Antibody variants against ribosomal protein bS6

The target is small ribosomal subunit protein bS6 from Nitratidesulfovibrio vulgaris.

Target sequence: MRKFETLLLLSPELAADAREALLTTLSGVVEREQGSMITADHWGMRDLAYPVRKQMRGYYVRLEYTAPGATVAELERIIRISDGIFKFVTVKLADAVEEVA

Starting antibody Fv, with each chain numbered sequentially: VH: EVQLLESGGGLVQPGGSLRLSCAASGFTSDDNENSWVRQAPGKGLEWVSSIFDSSGFIYYADSVKGRFTISRDNSKNTLYLQMNSLRAEDTAVYYCARRYVDGGSPFNLRYVWGQGTTVTVSS VL: QAVLTQPASLSASPGASASLTCTLRSGINVGDSNIYWYQQKPGSPPQYLLRYYSDSAKQQGSGVPSRFSGSKDASANAGILLISGLQSEDEADYYCMIKYITRLVFGGGTKLTVL

Predicted complex (target, then binder):
Amino acid sequence: MRKFETLLLLSPELAADAREALLTTLSGVVEREQGSMITADHWGMRDLAYPVRKQMRGYYVRLEYTAPGATVAELERIIRISDGIFKFVTVKLADAVEEVA
Amino acid sequence: EVQLLESGGGLVQPGGSLRLSCAASGFTSDDNENSWVRQAPGKGLEWVSSIFDSSGFIYYADSVKGRFTISRDNSKNTLYLQMNSLRAEDTAVYYCARRYVDGGSPFNLRYVWGQGTTVTVSS
Amino acid sequence: QAVLTQPASLSASPGASASLTCTLRSGINVGDSNIYWYQQKPGSPPQYLLRYYSDSAKQQGSGVPSRFSGSKDASANAGILLISGLQSEDEADYYCMIKYITRLVFGGGTKLTVL
């Protein structure tokens, strides 16, 4: 298991329930690989320095999670096909450390 | 073997405070999800709070937010729940539960539970 | 709407099978969830039975008889706990649980009566 951070820029037109449903879908990718969603940190609505998909605002969410390294590719694939996600950046943080019992 | 043991329950008046403890043994890993779950008499299971060890992120059920504080002492491998402004509806058996990936295999994922400690809030 | 819905009670005869459902609310796909099942007898803490995500990603609890198994009904958006060859000691409350983003969520529980 490795630890990752993904910062999402969501459409300002998504209502809170639509954002929650989207986060449930992304959590499902992590759950499929028996990983752990550690945080879904809502930074909230922000004014953008320049338009993104013709919007001057966007909603930021930071995800932190542990999963197998291959999970990131699948998570990002699903993000790319999600109409409500404008941009994303994923960073590998640190490897999860496990002690042998 | 892995074990969780809750303590600190008791009888308390409405408005009072209690601190619950959950001592863990036999677990391996620095990155754990730790939770409190409660069960009121004759009722179902209700998630109360979770803390994630590696990041310190904390989540609360709406019913306890602002009154309960979850914390962990990694040096003692002990999870705590500080309960303030207690109400009659907080009366329950409180369990700690911990996410565990046994043998390092993600396919051996489960949640390990303690035996519970009873909190009674009554005048 | 509750995140997880379980029928309050279910009755079945000894030797028969019982199929306990755990239905996820609209907006949560059962295919994306690890479904955890617990058995609770009166006066006792809940006991872990099994976790089911798929036939290739599941786990039976230690000492849990093979007559307990998990599955999913995608058309009903539900997790299923199947108990075959029912015995009198299977009379208990049964809870399902999922991790919903970062939180644990439980169903209301099903009381199984073995007549």
């Amino acid at each position: 298991m490795r630890k990752f951070e993904t910062l999402l820029l969501l459409s300002p037109e998504l209502a809170a329930d639509a954002r929650e449903a989207l986060l449930t879908t992304l959590s499902g990718v992590v759950e499929r690989e028996q990983g752990s969603m550690i945080t879904a940190d809502h930074w909230g609505m922000r004014d953008l320095a320049y338009p993104v998909r013709k919007q001057m605002r966007g909603y930021y969410v930071r995800l932190e999670y542990t999963a197998p390294g291959a999970t990131v590719a699948e998570l990002e694939r699903i993000i790319r096909i999600s109409d409500g996600i404008f941009k994303f950046v994923t960073v590998k943080l640190a490897d999860a450390v496990e002690e042998v019992a | 073997e892995v074990q969780l043991l809750e303590s600190g329950g008791g009888l308390v008046q409405p408005g009072g405070s209690l601190r619950l403890s959950c001592a863990a043994s036999g677990f391996t890993s620095d990155d754990n999800e730790n939770s409190w779950v409660r069960q009121a008499p004759g009722k179902g299971l209700e998630w109360v709070s979770s803390i994630f060890d590696s990041s310190g992120f904390i989540y609360y059920a709406d019913s306890v937010k602002g009154r309960f504080t979850i914390s962990r002492d990694n040096s003692k491998n002990t999870l705590y729940l500080q309960m303030n402004s207690l109400r009659a509806e907080d009366t329950a058996v409180y369990y700690c539960a911990r996410r565990y990936v046994d043998g390092g295999s993600p396919f051996n994922l489960r949640y390990v539970w303690g035996q519970g400690t009873t909190v009674t809030v009554s005048s | 709407q509750a995140v997880l819905t379980q029928p309050a009670s279910l009755s079945a005869s000894p030797g028969a099978s019982a199929s306990l459902t755990c239905t996820l609310r609209s907006g949560i796909n059962v295919g994306d969830s690890n479904i955890y099942w617990y058995q609770q007898k009166p006066g006792s803490p809940p006991q872990y039975l099994l976790r089911y995500y798929s036939d290739s990603a599941k786990q039976q609890g230690s000492g849990v008889p093979s007559r307990f198994s998990g599955s999913k009904d995608a058309s009903a958006n539900a997790g299923i706990l199947l108990i075959s060859g029912l015995q009198s000691e299977d009379e208990a409350d049964y809870y399902c649980m999922i991790k919903y983003i970062t939180r644990l969520v439980f169903g209301g529980g099903t009381k199984l009566t073995v007549l």

Every structure and outcome here is a model's prediction, not a laboratory measurement.

Round 1 puts leucine in place of light Ser33, a CDR-L1 residue with no steady target contact. Relative to the start, this variant is predicted to bind better, and it becomes the working design. Leu33 rests on target Thr24, taking over from light Ile28, while heavy Arg99 gains a salt bridge to target Glu31. The larger, nonpolar side chain plausibly reaches a helix surface that serine cannot.

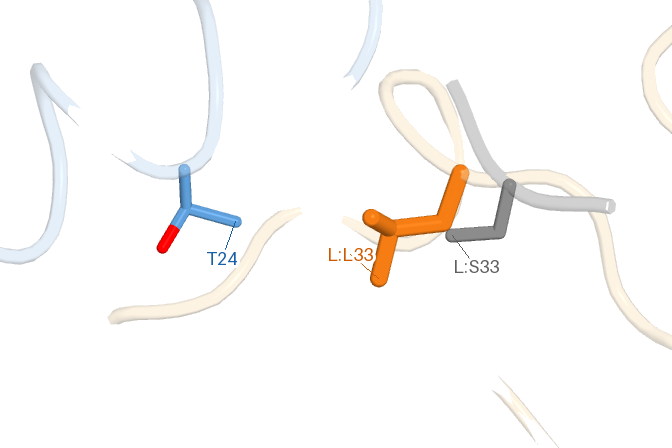
Leucine in place of light Ser33 near target Thr24, with the old side chain gray, the new one orange and the target blue. Here and below, any dashes link polar atoms that lie close in one sampled model; the text follows the consensus of the predictions, so the two can differ.

Round 2 tries arginine in place of heavy Leu109, which grazes target Glu31, and lysine in place of light Tyr100, which hydrogen-bonds to target Glu20 and lies against Thr24. The change is predicted to be roughly neutral for binding and is not kept. Arg109 hydrogen-bonds with target Gln34. Lys100 forms a salt bridge to Glu20 as light Arg25 loses its own, so gains and losses may cancel.

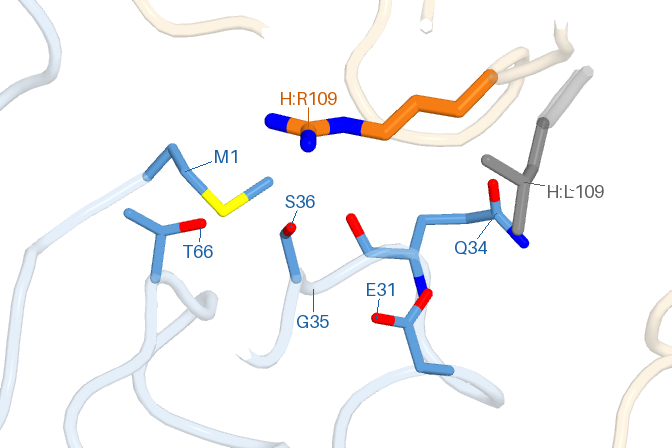
Arginine in place of heavy Leu109, with target Glu31, Gln34, Gly35 and Ser36.

Round 3 puts threonine in place of heavy Phe57, which sits in CDR-H2 against target Ile38, Thr39 and Glu64. With threonine, the binder is expected to hold about as firmly, and the working design stands. Thr57 hydrogen-bonds to Thr39 while heavy Tyr59 stops doing so. This target strand apparently does not require the ring at position 57.

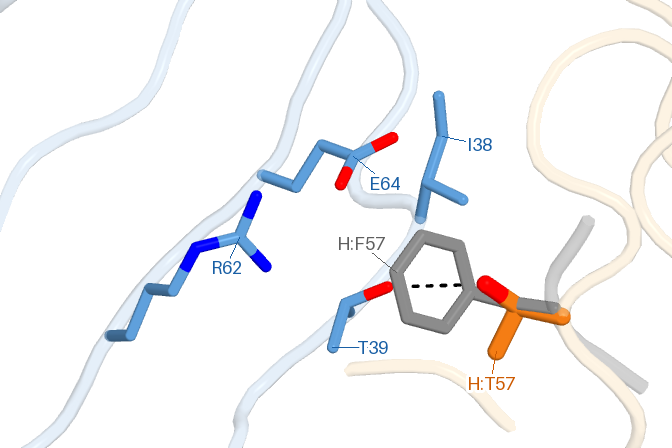
Threonine in place of heavy Phe57, with target Ile38, Thr39, Arg62 and Glu64.

Round 4 tries lysine in place of heavy Arg99 and arginine in place of light Asn34. Arg99, in CDR-H3, pairs with target Glu31, hydrogen-bonds to the Gly35 backbone and touches Ser36; Asn34 brushes target Glu31 and Arg32. Per the model, predicted binding moves sharply downward, and no reliable pose emerges. Lysine keeps the charge but lacks arginine's broad hydrogen-bonding group, and Arg34 may crowd the helix. Either could be responsible.

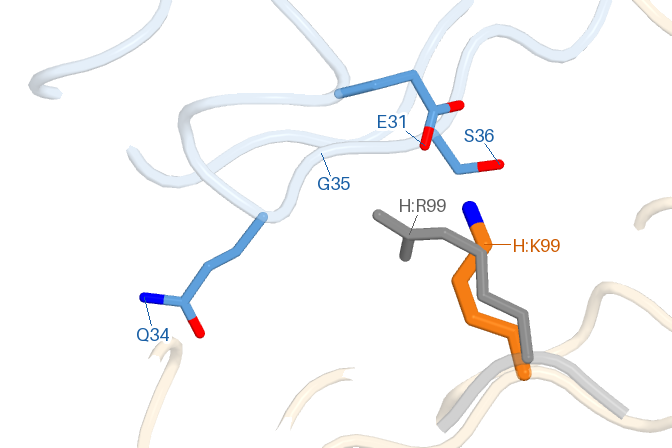
Lysine in place of heavy Arg99, laid onto the earlier design's pose, with target Glu31, Gln34, Gly35 and Ser36.

Round 5 puts phenylalanine in place of heavy Asp53, which skims target Lys3, and leucine in place of light Tyr100, the partner of target Glu20 and Thr24. Relative to the working design, this variant is expected to bind far worse. The model cannot place it confidently. Both mutations remove polar groups, which may matter, but their effects cannot be separated.

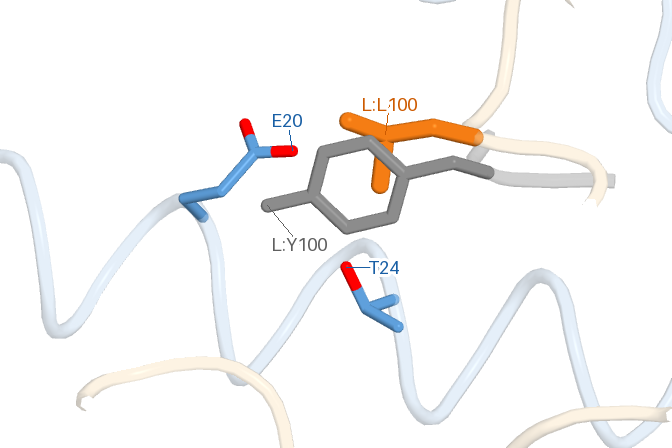
Leucine in place of light Tyr100, with target Glu20 and Thr24.

Round 6 again puts threonine in place of heavy Phe57, beside target Ile38, Thr39 and Glu64, and adds tyrosine in place of heavy Phe107, which has no lasting contact. The change helps predicted binding, and both mutations are kept. Thr57 again bonds to Thr39, and Tyr107 lightly touches target Glu33 and Gln34. Since threonine alone is modelled as neutral, tyrosine appears to make the difference, though its faint contacts do not explain how.

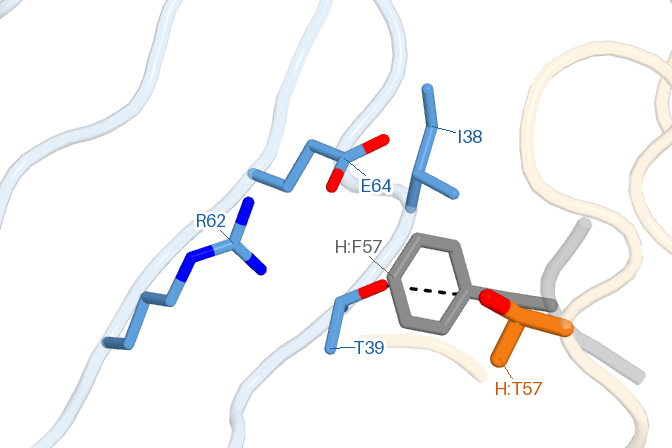
Threonine in place of heavy Phe57, shown with target Ile38, Thr39, Arg62 and Glu64.

Round 7 puts glycine in place of heavy Asn108, a CDR-H3 residue just reaching target Gln34. With glycine, the modelled binder holds far more firmly, and the mutation is carried forward. The backbones of Gly108 and heavy Leu109 now hydrogen-bond to Gln34, and light Tyr53 bonds to target Arg32. Glycine's flexibility likely lets the loop turn its backbone toward the target.

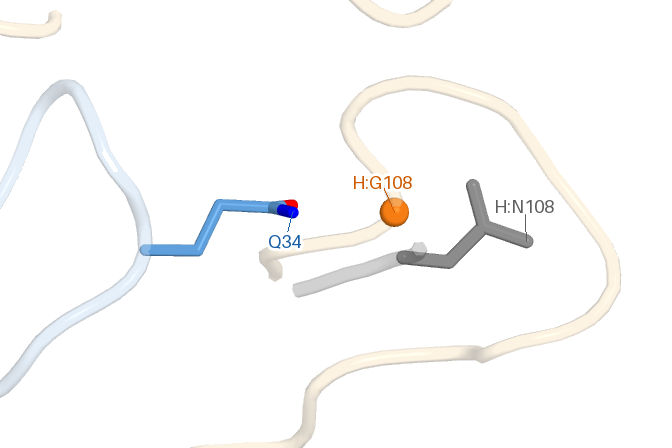
Glycine in place of heavy Asn108, with target Gln34.

Round 8 alters CDR-L1, with methionine in place of light Gly27, which grazes target Ala21, and arginine in place of light Asp32, which hydrogen-bonds to target Thr25. Computed binding moves neither clearly up nor down, so neither is kept. Met27 meets target Asp17 and Ala18, while light Arg32 lies against target Thr25 and Ile78, near the like-charged Arg77. Repulsion and lost polar contacts, including light Arg25's salt bridge, may offset the added packing.

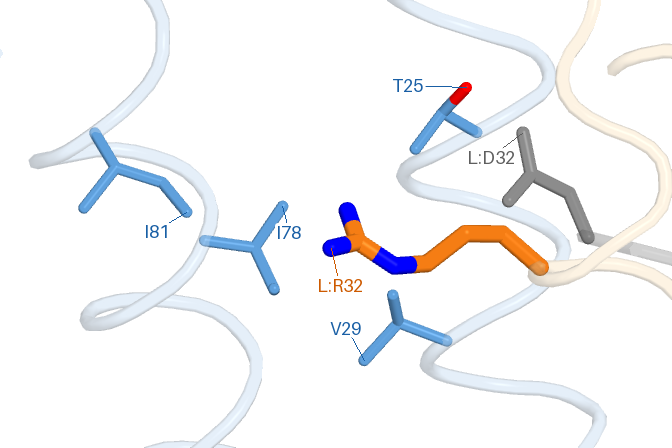
Arginine in place of light Asp32, with target Thr25, Val29, Ile78 and Ile81.

Round 9 tries asparagine in place of both heavy Phe52, which rests on target Ile38, and light Ala57, which has no regular partner. This variant is predicted to bind better, and both mutations join the working design. Asn52 still touches Ile38, light Asn57 hydrogen-bonds to the backbone of target Arg32, and heavy Tyr59 shifts its bond from the Ile38 backbone to that of target Ala40. The new bond from CDR-L2 or a resettled CDR-H2 could account for the gain.

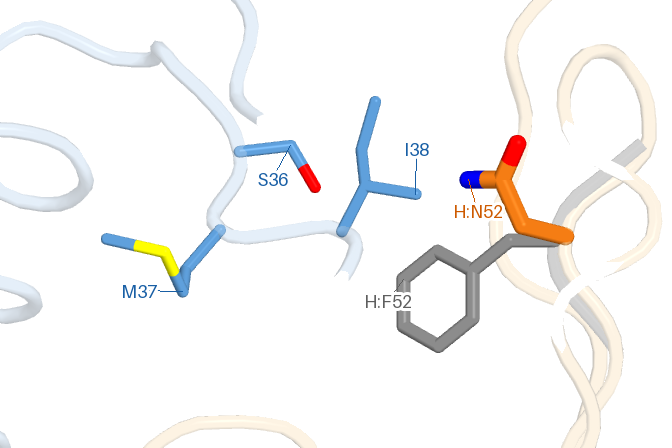
Asparagine in place of heavy Phe52, with target Ser36, Met37 and Ile38.

Round 10 puts threonine in place of heavy Arg99, which now engages target Glu31 and Gln34 through Ser36, and arginine in place of light Asn34, which bonds to the Glu31 backbone. The change badly hurts predicted binding, leaving no dependable pose. Threonine is short and uncharged, so presumably cannot replace arginine's contacts, but as in round 4, Arg34 may also be to blame.

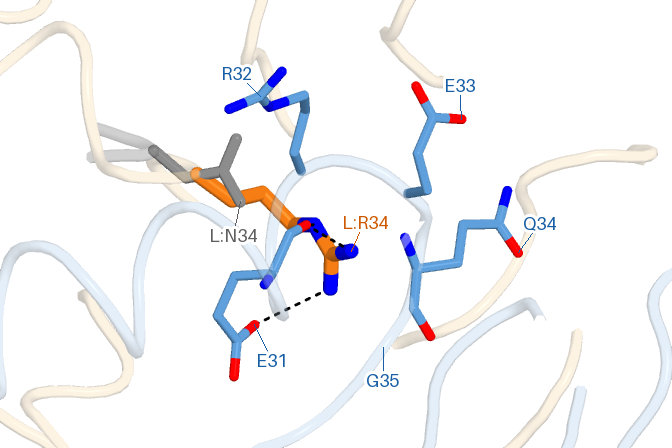
Arginine in place of light Asn34, with target Glu31 through Gly35.

Round 11 tries methionine in place of heavy Arg99, the partner of target Glu31, and asparagine in place of light Ile28, which brushes target Thr24. With these, the binder is expected to hold far less firmly. It adopts another pose, where neither new residue makes steady contact. Methionine offers length without charge or side-chain hydrogen-bond donors, a plausible cause, although Asn28 is not tested separately.

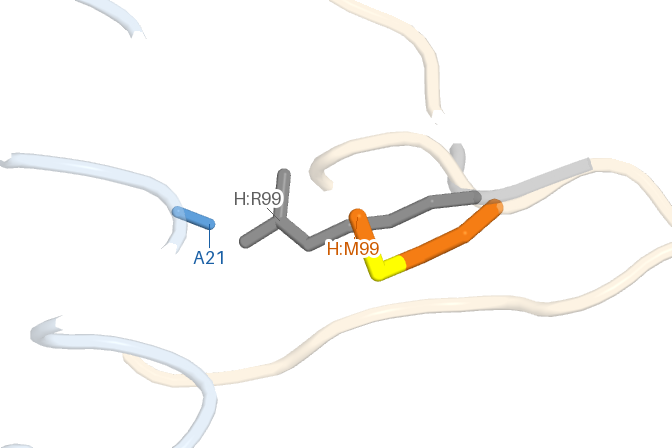
Methionine in place of heavy Arg99, with the old binder laid onto the new pose and target Ala21 drawn.

Round 12 puts leucine in place of light Ile101, which nestles against target Glu20, Leu23 and Thr24 from CDR-L3. Relative to the working design, modelled binding moves downward. Leu101 touches target Leu23 and Ala40, while light Lys99 loses its bond to target Ser36 and light Thr102 leaves target Met37. The two side chains are isomers, so the position of the branch seems to matter for the fit against this helix.

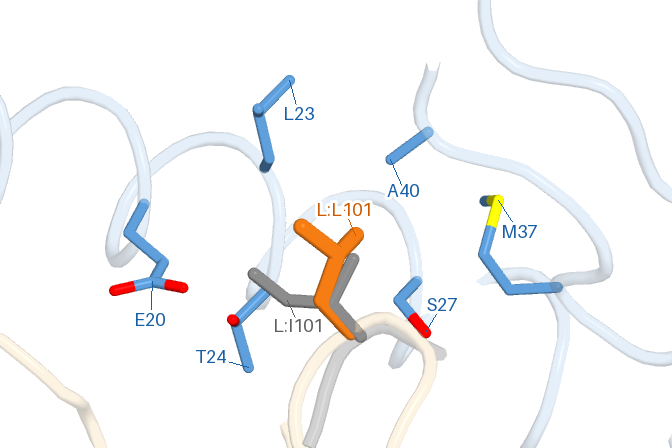
Leucine in place of light Ile101, with target Glu20, Leu23, Thr24, Ser27, Met37 and Ala40.

Round 13 tries asparagine in place of heavy Val101, which touches target Gln34, and histidine in place of light Lys99, which pairs with target Glu31 and hydrogen-bonds to Ser36 and the Met37 backbone. This variant is predicted to bind far worse. In its altered pose, Asn101 has no steady partner and His99 meets target Asp17. Shorter and mostly neutral, histidine likely cannot span lysine's partners, though losing valine may contribute.

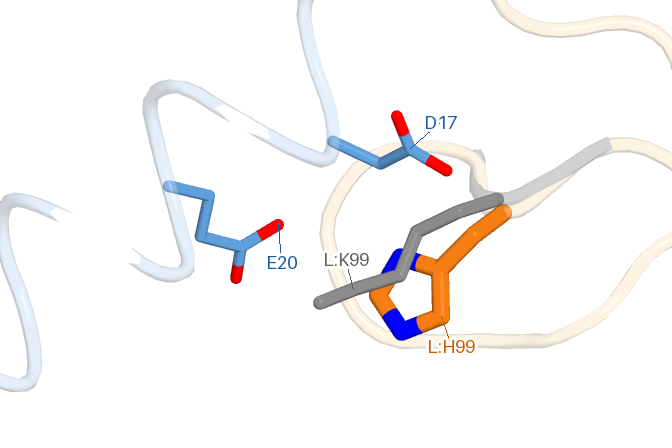
Histidine in place of light Lys99, with the old binder laid onto the new pose and target Asp17 and Glu20 drawn.

Round 14 alters CDR-H1, with tyrosine in place of heavy Asp31, which skims target Ile38 and Thr66, and arginine in place of heavy Glu33, which sits near the like-charged target Glu31. The change greatly hurts computed binding, and the model finds no convincing pose. Charge reversal might seem helpful here, but added bulk or repulsion from heavy Arg99 could outweigh it. The contacts do not settle the cause.

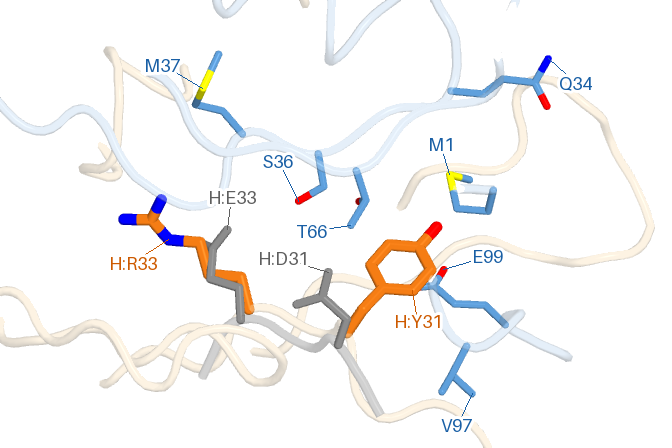
Tyrosine in place of heavy Asp31 and arginine in place of heavy Glu33, with target Gln34, Ser36, Met37 and Thr66.

Round 15 puts leucine in place of heavy Arg99, paired with target Glu31, and phenylalanine in place of light Tyr100, hydrogen-bonded to target Glu20. With these, the modelled binder holds far less firmly. The pose shifts, neither new residue keeps steady contact, and heavy Val101 and Tyr107 leave target Gln34. Removing polar groups at both ends of the target helix may let the binder slip.

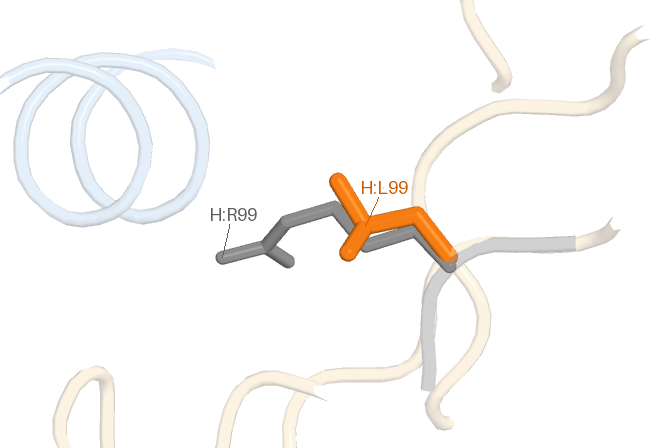
Leucine in place of heavy Arg99, with the old binder laid onto the new pose and no target residue close enough to draw.

Round 16 tries glycine in place of heavy Tyr59, bonded to the target Ala40 backbone, and asparagine in place of light Ile101, set against target Glu20, Leu23 and Thr24. Predicted binding moves steeply downward. The binder sits differently, with neither new residue steadily engaged. The lost strand bond, a polar group on a nonpolar patch, or both could explain this.

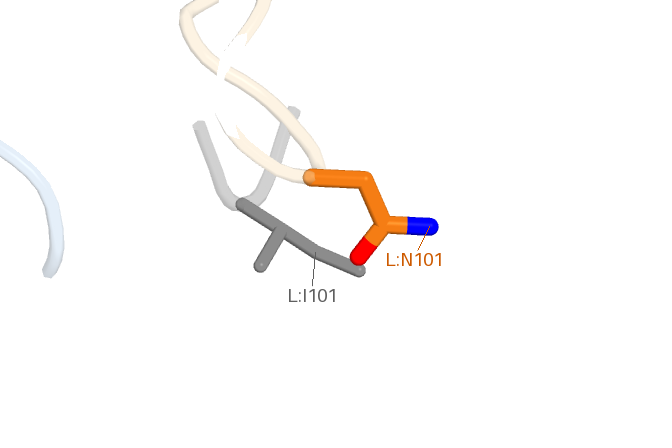
Asparagine in place of light Ile101, with the old binder laid onto the new pose and no target residue near enough to show.

The best design overall is the working design from round 9, predicted to bind far better than the start. It carries heavy Asn52, Thr57, Tyr107 and Gly108, with light Leu33 and Asn57.

Final sequence: VH: EVQLLESGGGLVQPGGSLRLSCAASGFTSDDNENSWVRQAPGKGLEWVSSINDSSGTIYYADSVKGRFTISRDNSKNTLYLQMNSLRAEDTAVYYCARRYVDGGSPYGLRYVWGQGTTVTVSS VL: QAVLTQPASLSASPGASASLTCTLRSGINVGDLNIYWYQQKPGSPPQYLLRYYSDSNKQQGSGVPSRFSGSKDASANAGILLISGLQSEDEADYYCMIKYITRLVFGGGTKLTVL

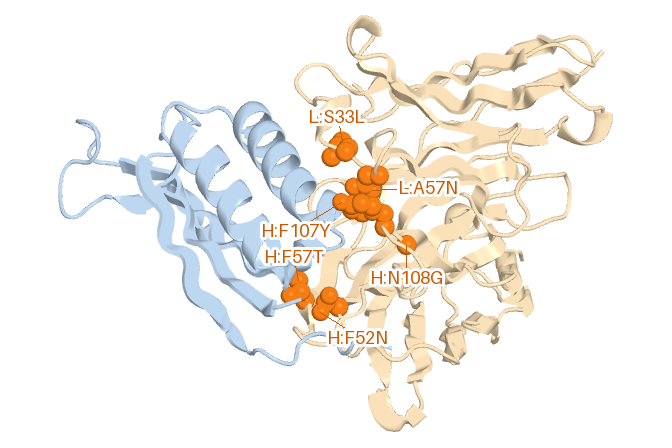
The whole final complex, with the target pale blue, the binder pale orange and side chains that differ from the start as orange spheres.

The predictions favor long, positive side chains at heavy 99 (arginine) and light 99 (lysine), which pair with target Glu31 and hydrogen-bond along Gln34 to Met37. Every variant replacing either is predicted to fare far worse, though always with a second mutation. The predictions also favor glycine at heavy 108 and tyrosine at heavy 107 beside target Gln34, and well-shaped nonpolar residues along the helix around target Thr24: isoleucine at light 101 and leucine at light 33.

Around this core, the favored design uses hydrogen-bonding side chains: heavy Thr57 and Tyr59 on the target strand, light Tyr53 and Asn57 at target Arg32, and light Tyr100 at target Glu20. The predictions argue against removing the central positive charges or reshaping light Ile101 and, on the weaker evidence of paired mutations, against arginine at light 34 or heavy 33 and aromatic residues at heavy 31 or 53.